# Designing a minibinder for protein-disulfide isomerase

Target, protein-disulfide isomerase from the FCB group (possibly a single domain): MKKWILLIVFLTISISAADDADKGTLTSIGQPVPEFSVVCIDDEECNIKQLRGKVVLINFFATWCAPCMAEMPELEKRIWRRYKNEDFVVISIGREHTTKQLKKFNKKKKFSFPIAADPDRKIYSLFAGQYIPRNYLIDKHGRIIYQSIGFDQDEFGVLIKTIENELK

Starting minibinder: MERYIEVRGERYRARRIEFEGKTYYAVAIENPERPNGVYIAVQDGETGKPRYFYADSPEESLREAVEAFLRQR

A model of the two together, with the target as the first chain:
């Protein structure tokens, strides 16, 4: 009886030790990218470990997220179409969406970058607890070199510059 | 003293937020398609430049969400 009560109190105290991190962000610049596999809406499989040697942009979104919808045309025009033929890849991950929902979404939107489903937030939860859109830039060695929350034009320009520097 | 910010063609009364010696103006806009989620607009008080993100829960105050967002820079 008493032993179980002490364990419960100890566990609750130990859990709070992670509160120094940003409430929404679970990753730090310089760390290895969390490992995951995903199937894109074109039915191609992508494992993040297989992308070593490439710069990878991971973008987290949802179709009901207004700032995400403002960002994706910029991602298409200013990033994907510009760098898709270099050692560079985009993976846009729709959290809380099924593959079927994202196929229907992109039949109308016609974005050409890879889009993948994360219906239960398992992939997103490796990186963050809340807030979208999110961008993570992964260098050719698999380390996070840039991360962001939200969309604004100046920060999007910083992302583009960072990609350019990594591809030189 | 009261500032409005325009989001998607509509004007909203913004809350003034002080963070690390700088002034920001922010508004949370409810998303009718996703209960308990909010679209947040944050405007730099000096430049007027807007920044946008989506937060999953209204339990978090607008101030807390904006401060978390600003720390990510």
């Amino acid at each position: 009886m008493k032993k179980w009560i002490l364990l419960i109190v100890f566990l609750t105290i130990s859990i709070s030790a992670a509160d120094d991190a940003d409430k929404g962000t679970l990753t730090s610049i310089g760390q290895p990218v969390p490992e995951f596999s995903v199937v894109c809406i074109d039915d191609e499989e992508c494992n993040i470990k297989q992308l070593r040697g490439k710069v990878v942009l991971i973008n987290f979104f949802a179709t009901w997220c207004a700032p995400c919808m403002a960002e994706m045309p910029e991602l298409e025009k200013r990033i994907w179409r510009r760098y898709k033929n270099e050692d560079f890849v985009v993976i846009s991950i729709g959290r809380e969406h099924t593959t079927k929902q994202l196929k229907k979404f992109n039949k109308k939107k016609k974005f050409s970058f890879p889009i993948a489903a994360d219906p239960d937030r398992k992939i997103y939860s490796l990186f963050a607890g809340q807030y979208i859109p999110r961008n993570y830039l992964i260098d050719k060695h698999g380390r996070i070199i840039y991360q962001s929350i939200g969309f604004d034009q100046d920060e999007f320009g910083v992302l583009i510059k960072t990609i350019e520097n990594e591809l030189k | 003293m009261e500032r409005y910010i325009e989001v998607r063609g509509e004007r909203y009364r913004a809350r003034r937020i002080e963070f690390e010696g700088k002034t920001y103006y922010a508004v949370a806009i409810e998303n009718p398609e996703r209960p308990n989620g909010v679209y947040i607009a944050v405007q730099d008080g000096e430049t007027g430049k807007p920044r946008y993100f989506y937060a999953d829960s209204p339990e978090e105050s607008l101030r807390e969400a904006v401060e978390a967002f600003l720390r990510q820079r």

All structures and binding outcomes here are computed predictions, not measurements.

## Trial 1: F53N

Problem: Each trial mutates the template, the best design so far, initially the starting minibinder. Binder strand residue F53 packs against target Y131. What does F53N do?

Solution: The mutation is computed to be strongly unfavorable, leaving no reliable binding pose. A small, polar asparagine probably cannot replace the ring's nonpolar contact.

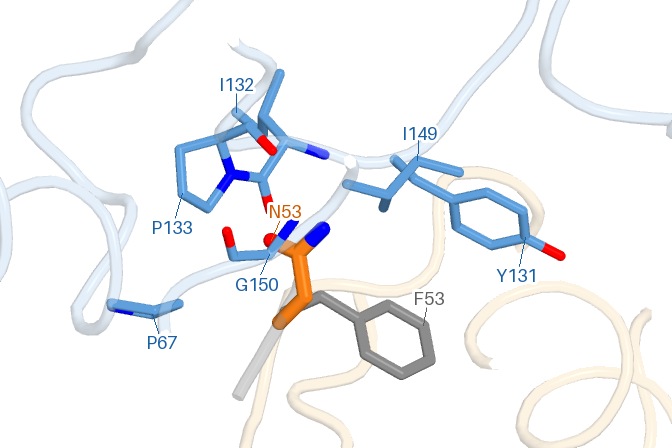
F53N overlaid on the template's pose near target Y131 and I149, with the old side chain gray, the new one orange and target residues blue. Each close-up shows one of several predicted models, with close polar atoms joined by dashes; the discussion ignores those that don't recur across predictions.

## Trial 2: D56Y

Problem: Binder loop residue D56 forms a salt bridge with target R95 but lies near the like-charged target E96. How does D56Y fare?

Solution: It is computed to be highly unfavorable, and no dependable pose emerges. Losing the salt bridge likely outweighs any relief from repulsion.

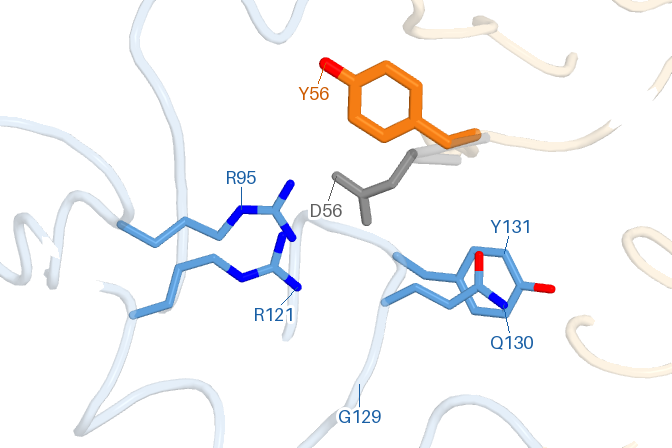
D56Y overlaid on the template's pose near target R95 and R121.

## Trial 3: R34K

Problem: In a binder loop, R34 rests on target W64 and pairs with E96, close to the target's positive R95 and R121. What follows from R34K?

Solution: The change is computed to be neutral, so the template stays. Lysine keeps the packing and salt bridge and avoids the nearby positive charges, suggesting that either basic residue serves.

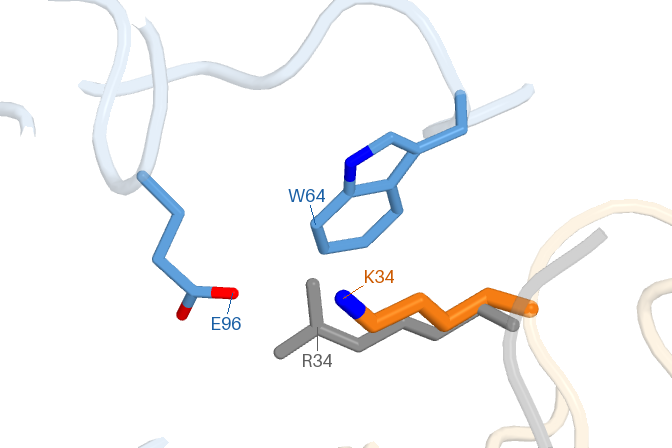
R34K with target W64 and E96.

## Trial 4: R51K

Problem: Binder strand residue R51 packs against target D152 and forms a salt bridge with it. Does R51K matter?

Solution: Its effect is computed to be negligible, and R51 remains. Lysine still touches D152 without the salt bridge, so retaining a positive charge nearby may be enough.

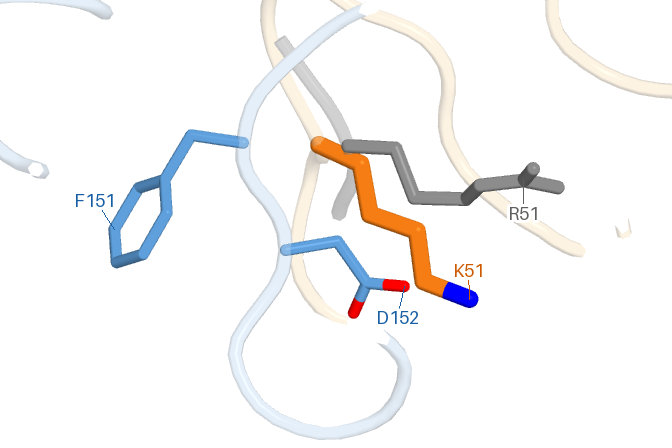
R51K with target F151 and D152.

## Trial 5: Y52V

Problem: Y52, on the same binder strand, packs on target P67 and makes a backbone hydrogen bond with target F151. What is the effect of Y52V?

Solution: Valine is computed to be favorable, and this variant becomes the template. Both interactions persist, while binder R51 gains a hydrogen bond to the target's I149 backbone and packing against G150 and E155. A compact residue suited to strands may let this segment settle closer.

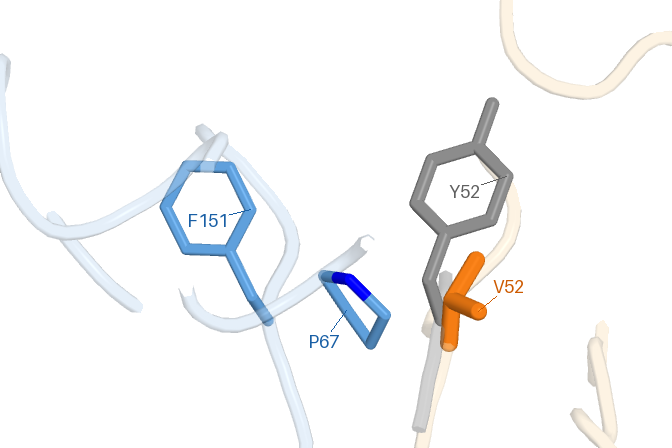
Y52V with target P67 and F151.

## Trial 6: N31F

Problem: Binder loop residue N31 only grazes target W64 in the current template. What happens with N31F?

Solution: The substitution is computed to be very unfavorable, with no trustworthy pose. So light a contact does not explain this; the bulky ring may crowd the interface or distort the loop.

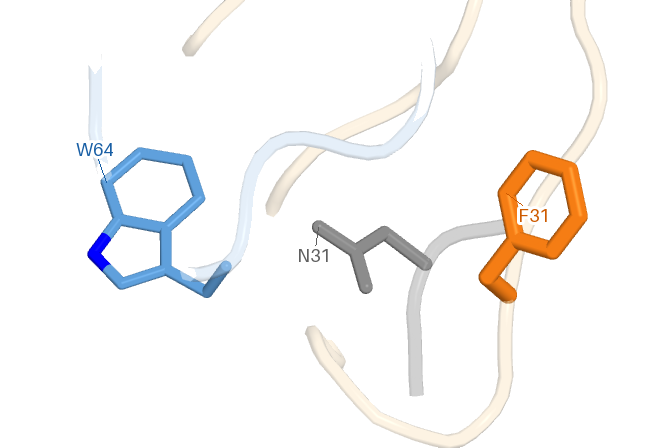
N31F beside target W64.

## Trial 7: Y54M

Problem: Binder strand residue Y54 packs against target W64 and I132, and its backbone hydrogen-bonds to that of I132. How does Y54M compare?

Solution: Methionine is computed to be strongly unfavorable, and the pose becomes uncertain. It could make the same backbone bond, so the missing aromatic ring is the likely cause.

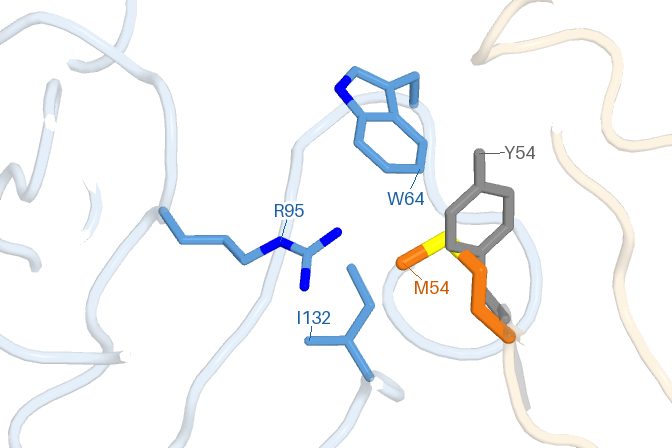
Y54M overlaid on the template's pose near target W64 and I132.

## Trial 8: R51L

Problem: Binder R51 now hydrogen-bonds to the target's I149 backbone, packs on G150, F151, D152 and E155, and pairs with D152. What does R51L bring?

Solution: The result is computed to be unfavorable. Leucine keeps only the packing on G150 and D152. An uncharged side chain probably suits this acidic patch poorly.

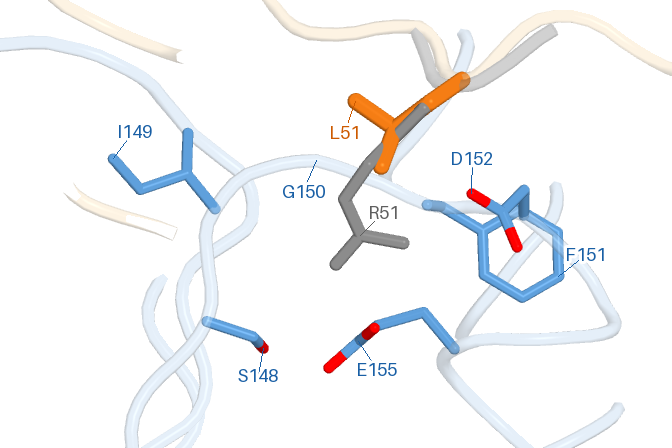
R51L with target I149, G150, D152 and E155.

## Trial 9: D56S

Problem: In this template, binder D56 forms salt bridges with target R95 and R121, still near E96. How does D56S perform?

Solution: Serine is computed to be highly unfavorable, yielding no credible pose. With small and large neutral replacements both faring badly, the negative charge appears to be what matters.

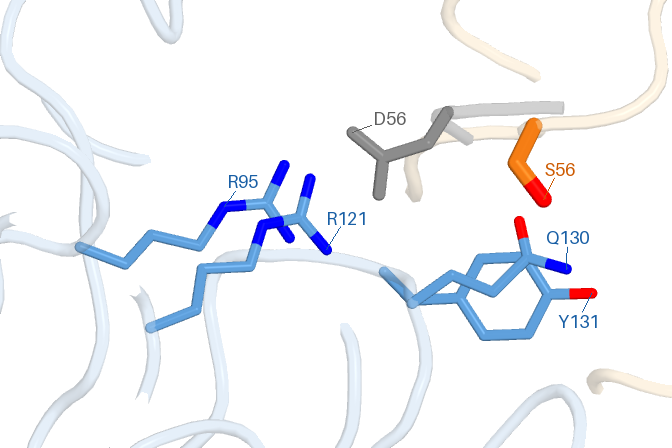
D56S overlaid on the template's pose near target R95 and R121.

## Trial 10: R51M

Problem: Binder R51 lies along the target from I149 to E155, paired with D152. What about R51M, with its long, flexible side chain?

Solution: This mutation is computed to be strongly unfavorable, and no pose is well supported. Length without charge seems insufficient, though the contacts do not explain why methionine trails leucine.

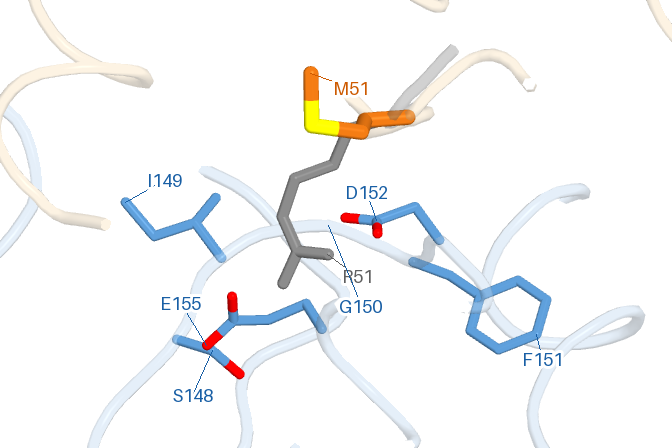
R51M with target I149, D152 and E155.

## Trial 11: E60D

Problem: Binder loop residue E60 brushes target Q130 and Y131. What comes of shortening it through E60D?

Solution: The shorter acid is computed to be unfavorable. D60 has no lasting target contact. Binder Q72 trades a hydrogen bond with the target's T25 backbone for one with Q147, and binder R73 gains packing and a salt bridge with target E155. These mixed shifts give no clear explanation, though glutamate's reach may help.

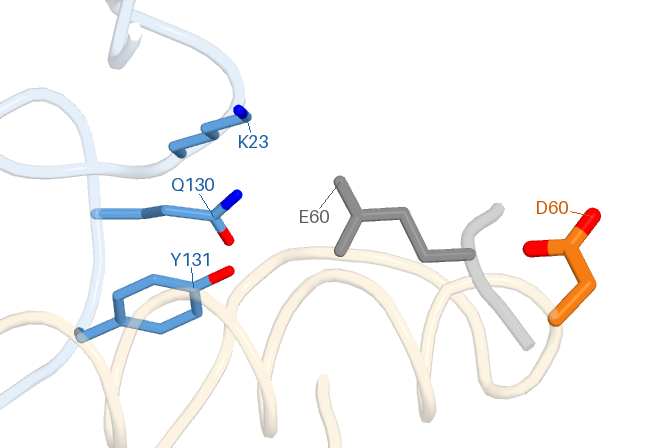
E60D with target Q130 and Y131.

## Trial 12: Y39S

Problem: On another binder strand, Y39 packs against target A66 and P67 and hydrogen-bonds to the backbone of W64 and A66. What does Y39S do?

Solution: The mutation is computed to be strongly favorable and joins Y52V in the template. S39 hardly reaches A66 and P67, but binder N31 gains a hydrogen bond to target W64's backbone, binder K49 a salt bridge with target D154, and binder Y54 packing on target C65. Despite its own contacts, the tyrosine may have hindered a closer fit.

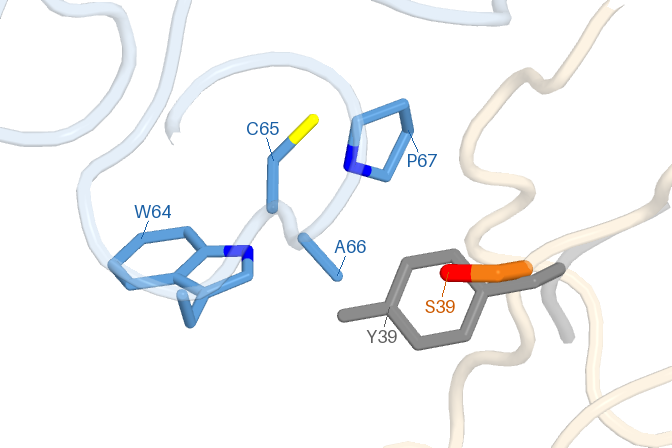
Y39S with target W64, C65, A66 and P67.

## Trial 13: R51K

Problem: Binder R51 retains its packing and its hydrogen bond to target I149, and now pairs with both D152 and E155. How does R51K fare in this setting?

Solution: Lysine is again computed to be neutral, and the template keeps arginine. K51 packs on G150 and D152 and forms a salt bridge only with D152. Binder A65 gains a backbone hydrogen bond to target Y131, while binder F53 loses contact with target I149. Charge seems to matter more than arginine's additional contacts.

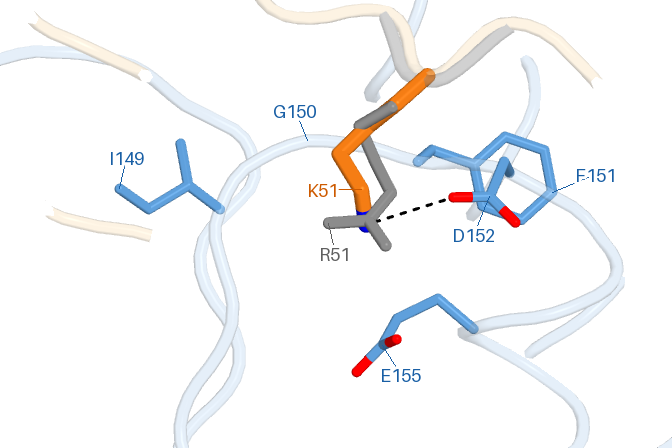
R51K with target G150, D152 and E155.

## Trial 14: A65H

Problem: A65, in the binder's helix, makes only faint contact with target Y131. What is the outcome of A65H?

Solution: Histidine is computed to be favorable and enters the template. It packs against Y131 and hydrogen-bonds to it, while binder E60 loses its hydrogen bond to that tyrosine. The polar ring probably fills space that alanine leaves open.

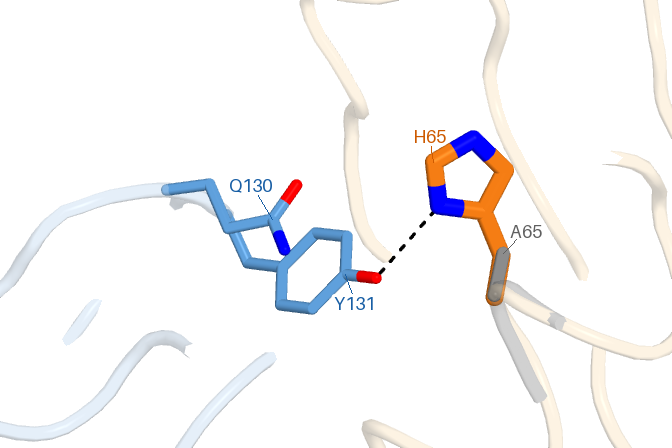
A65H with target Q130 and Y131.

## Trial 15: Y54P

Problem: Binder Y54 now packs against target W64, C65 and I132 and keeps its backbone bond with I132. What results from Y54P?

Solution: Proline is computed to be very unfavorable, with no convincing pose. Like methionine, it removes the aromatic ring, and its missing backbone NH probably disrupts strand pairing too.

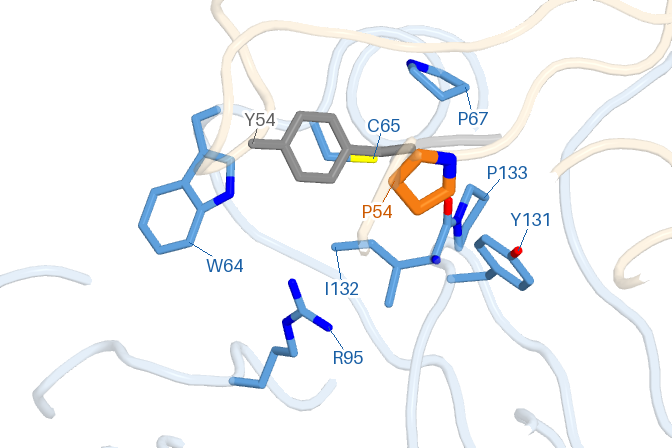
Y54P overlaid on the template's pose near target W64, C65 and I132.

## What this target wants from a binder

The best design carries Y39S/Y52V/A65H. It is computed to be much more favorable than the start, with a confidently predicted interface.

Final sequence: MERYIEVRGERYRARRIEFEGKTYYAVAIENPERPNGVSIAVQDGETGKPRVFYADSPEESLREHVEAFLRQR

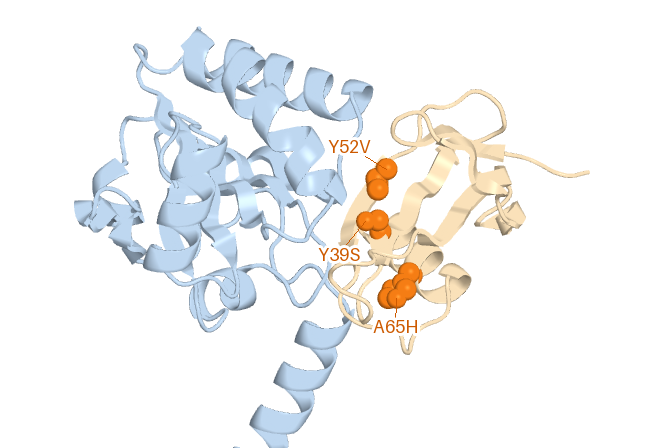
The final complex, with the target pale blue, the binder pale orange and the mutated side chains as orange spheres.

The predictions favor a binder strand whose backbone at positions 52 and 54 hydrogen-bonds to target F151 and I132. Along it, they favor compact valine at 52, phenylalanine at 53 against target Y131 and I149, and tyrosine at 54 against target W64, C65 and I132. Nearby, small serine is preferred to tyrosine at binder position 39, and histidine to alanine at 65, where it meets target Y131.

They also favor complementary charges: aspartate at binder position 56 for target R95 and R121, arginine or lysine at 51 for target D152, and either basic residue at 34 for target E96. Binder K49, A55, A68, F69 and Q72 add modelled contacts, but no trial tests them.

The changes predicted to weaken binding, and so to avoid, are removing the charge at 51 or 56, giving up the aromatic ring at 53 or 54, placing bulky phenylalanine at 31, and shortening E60 to aspartate.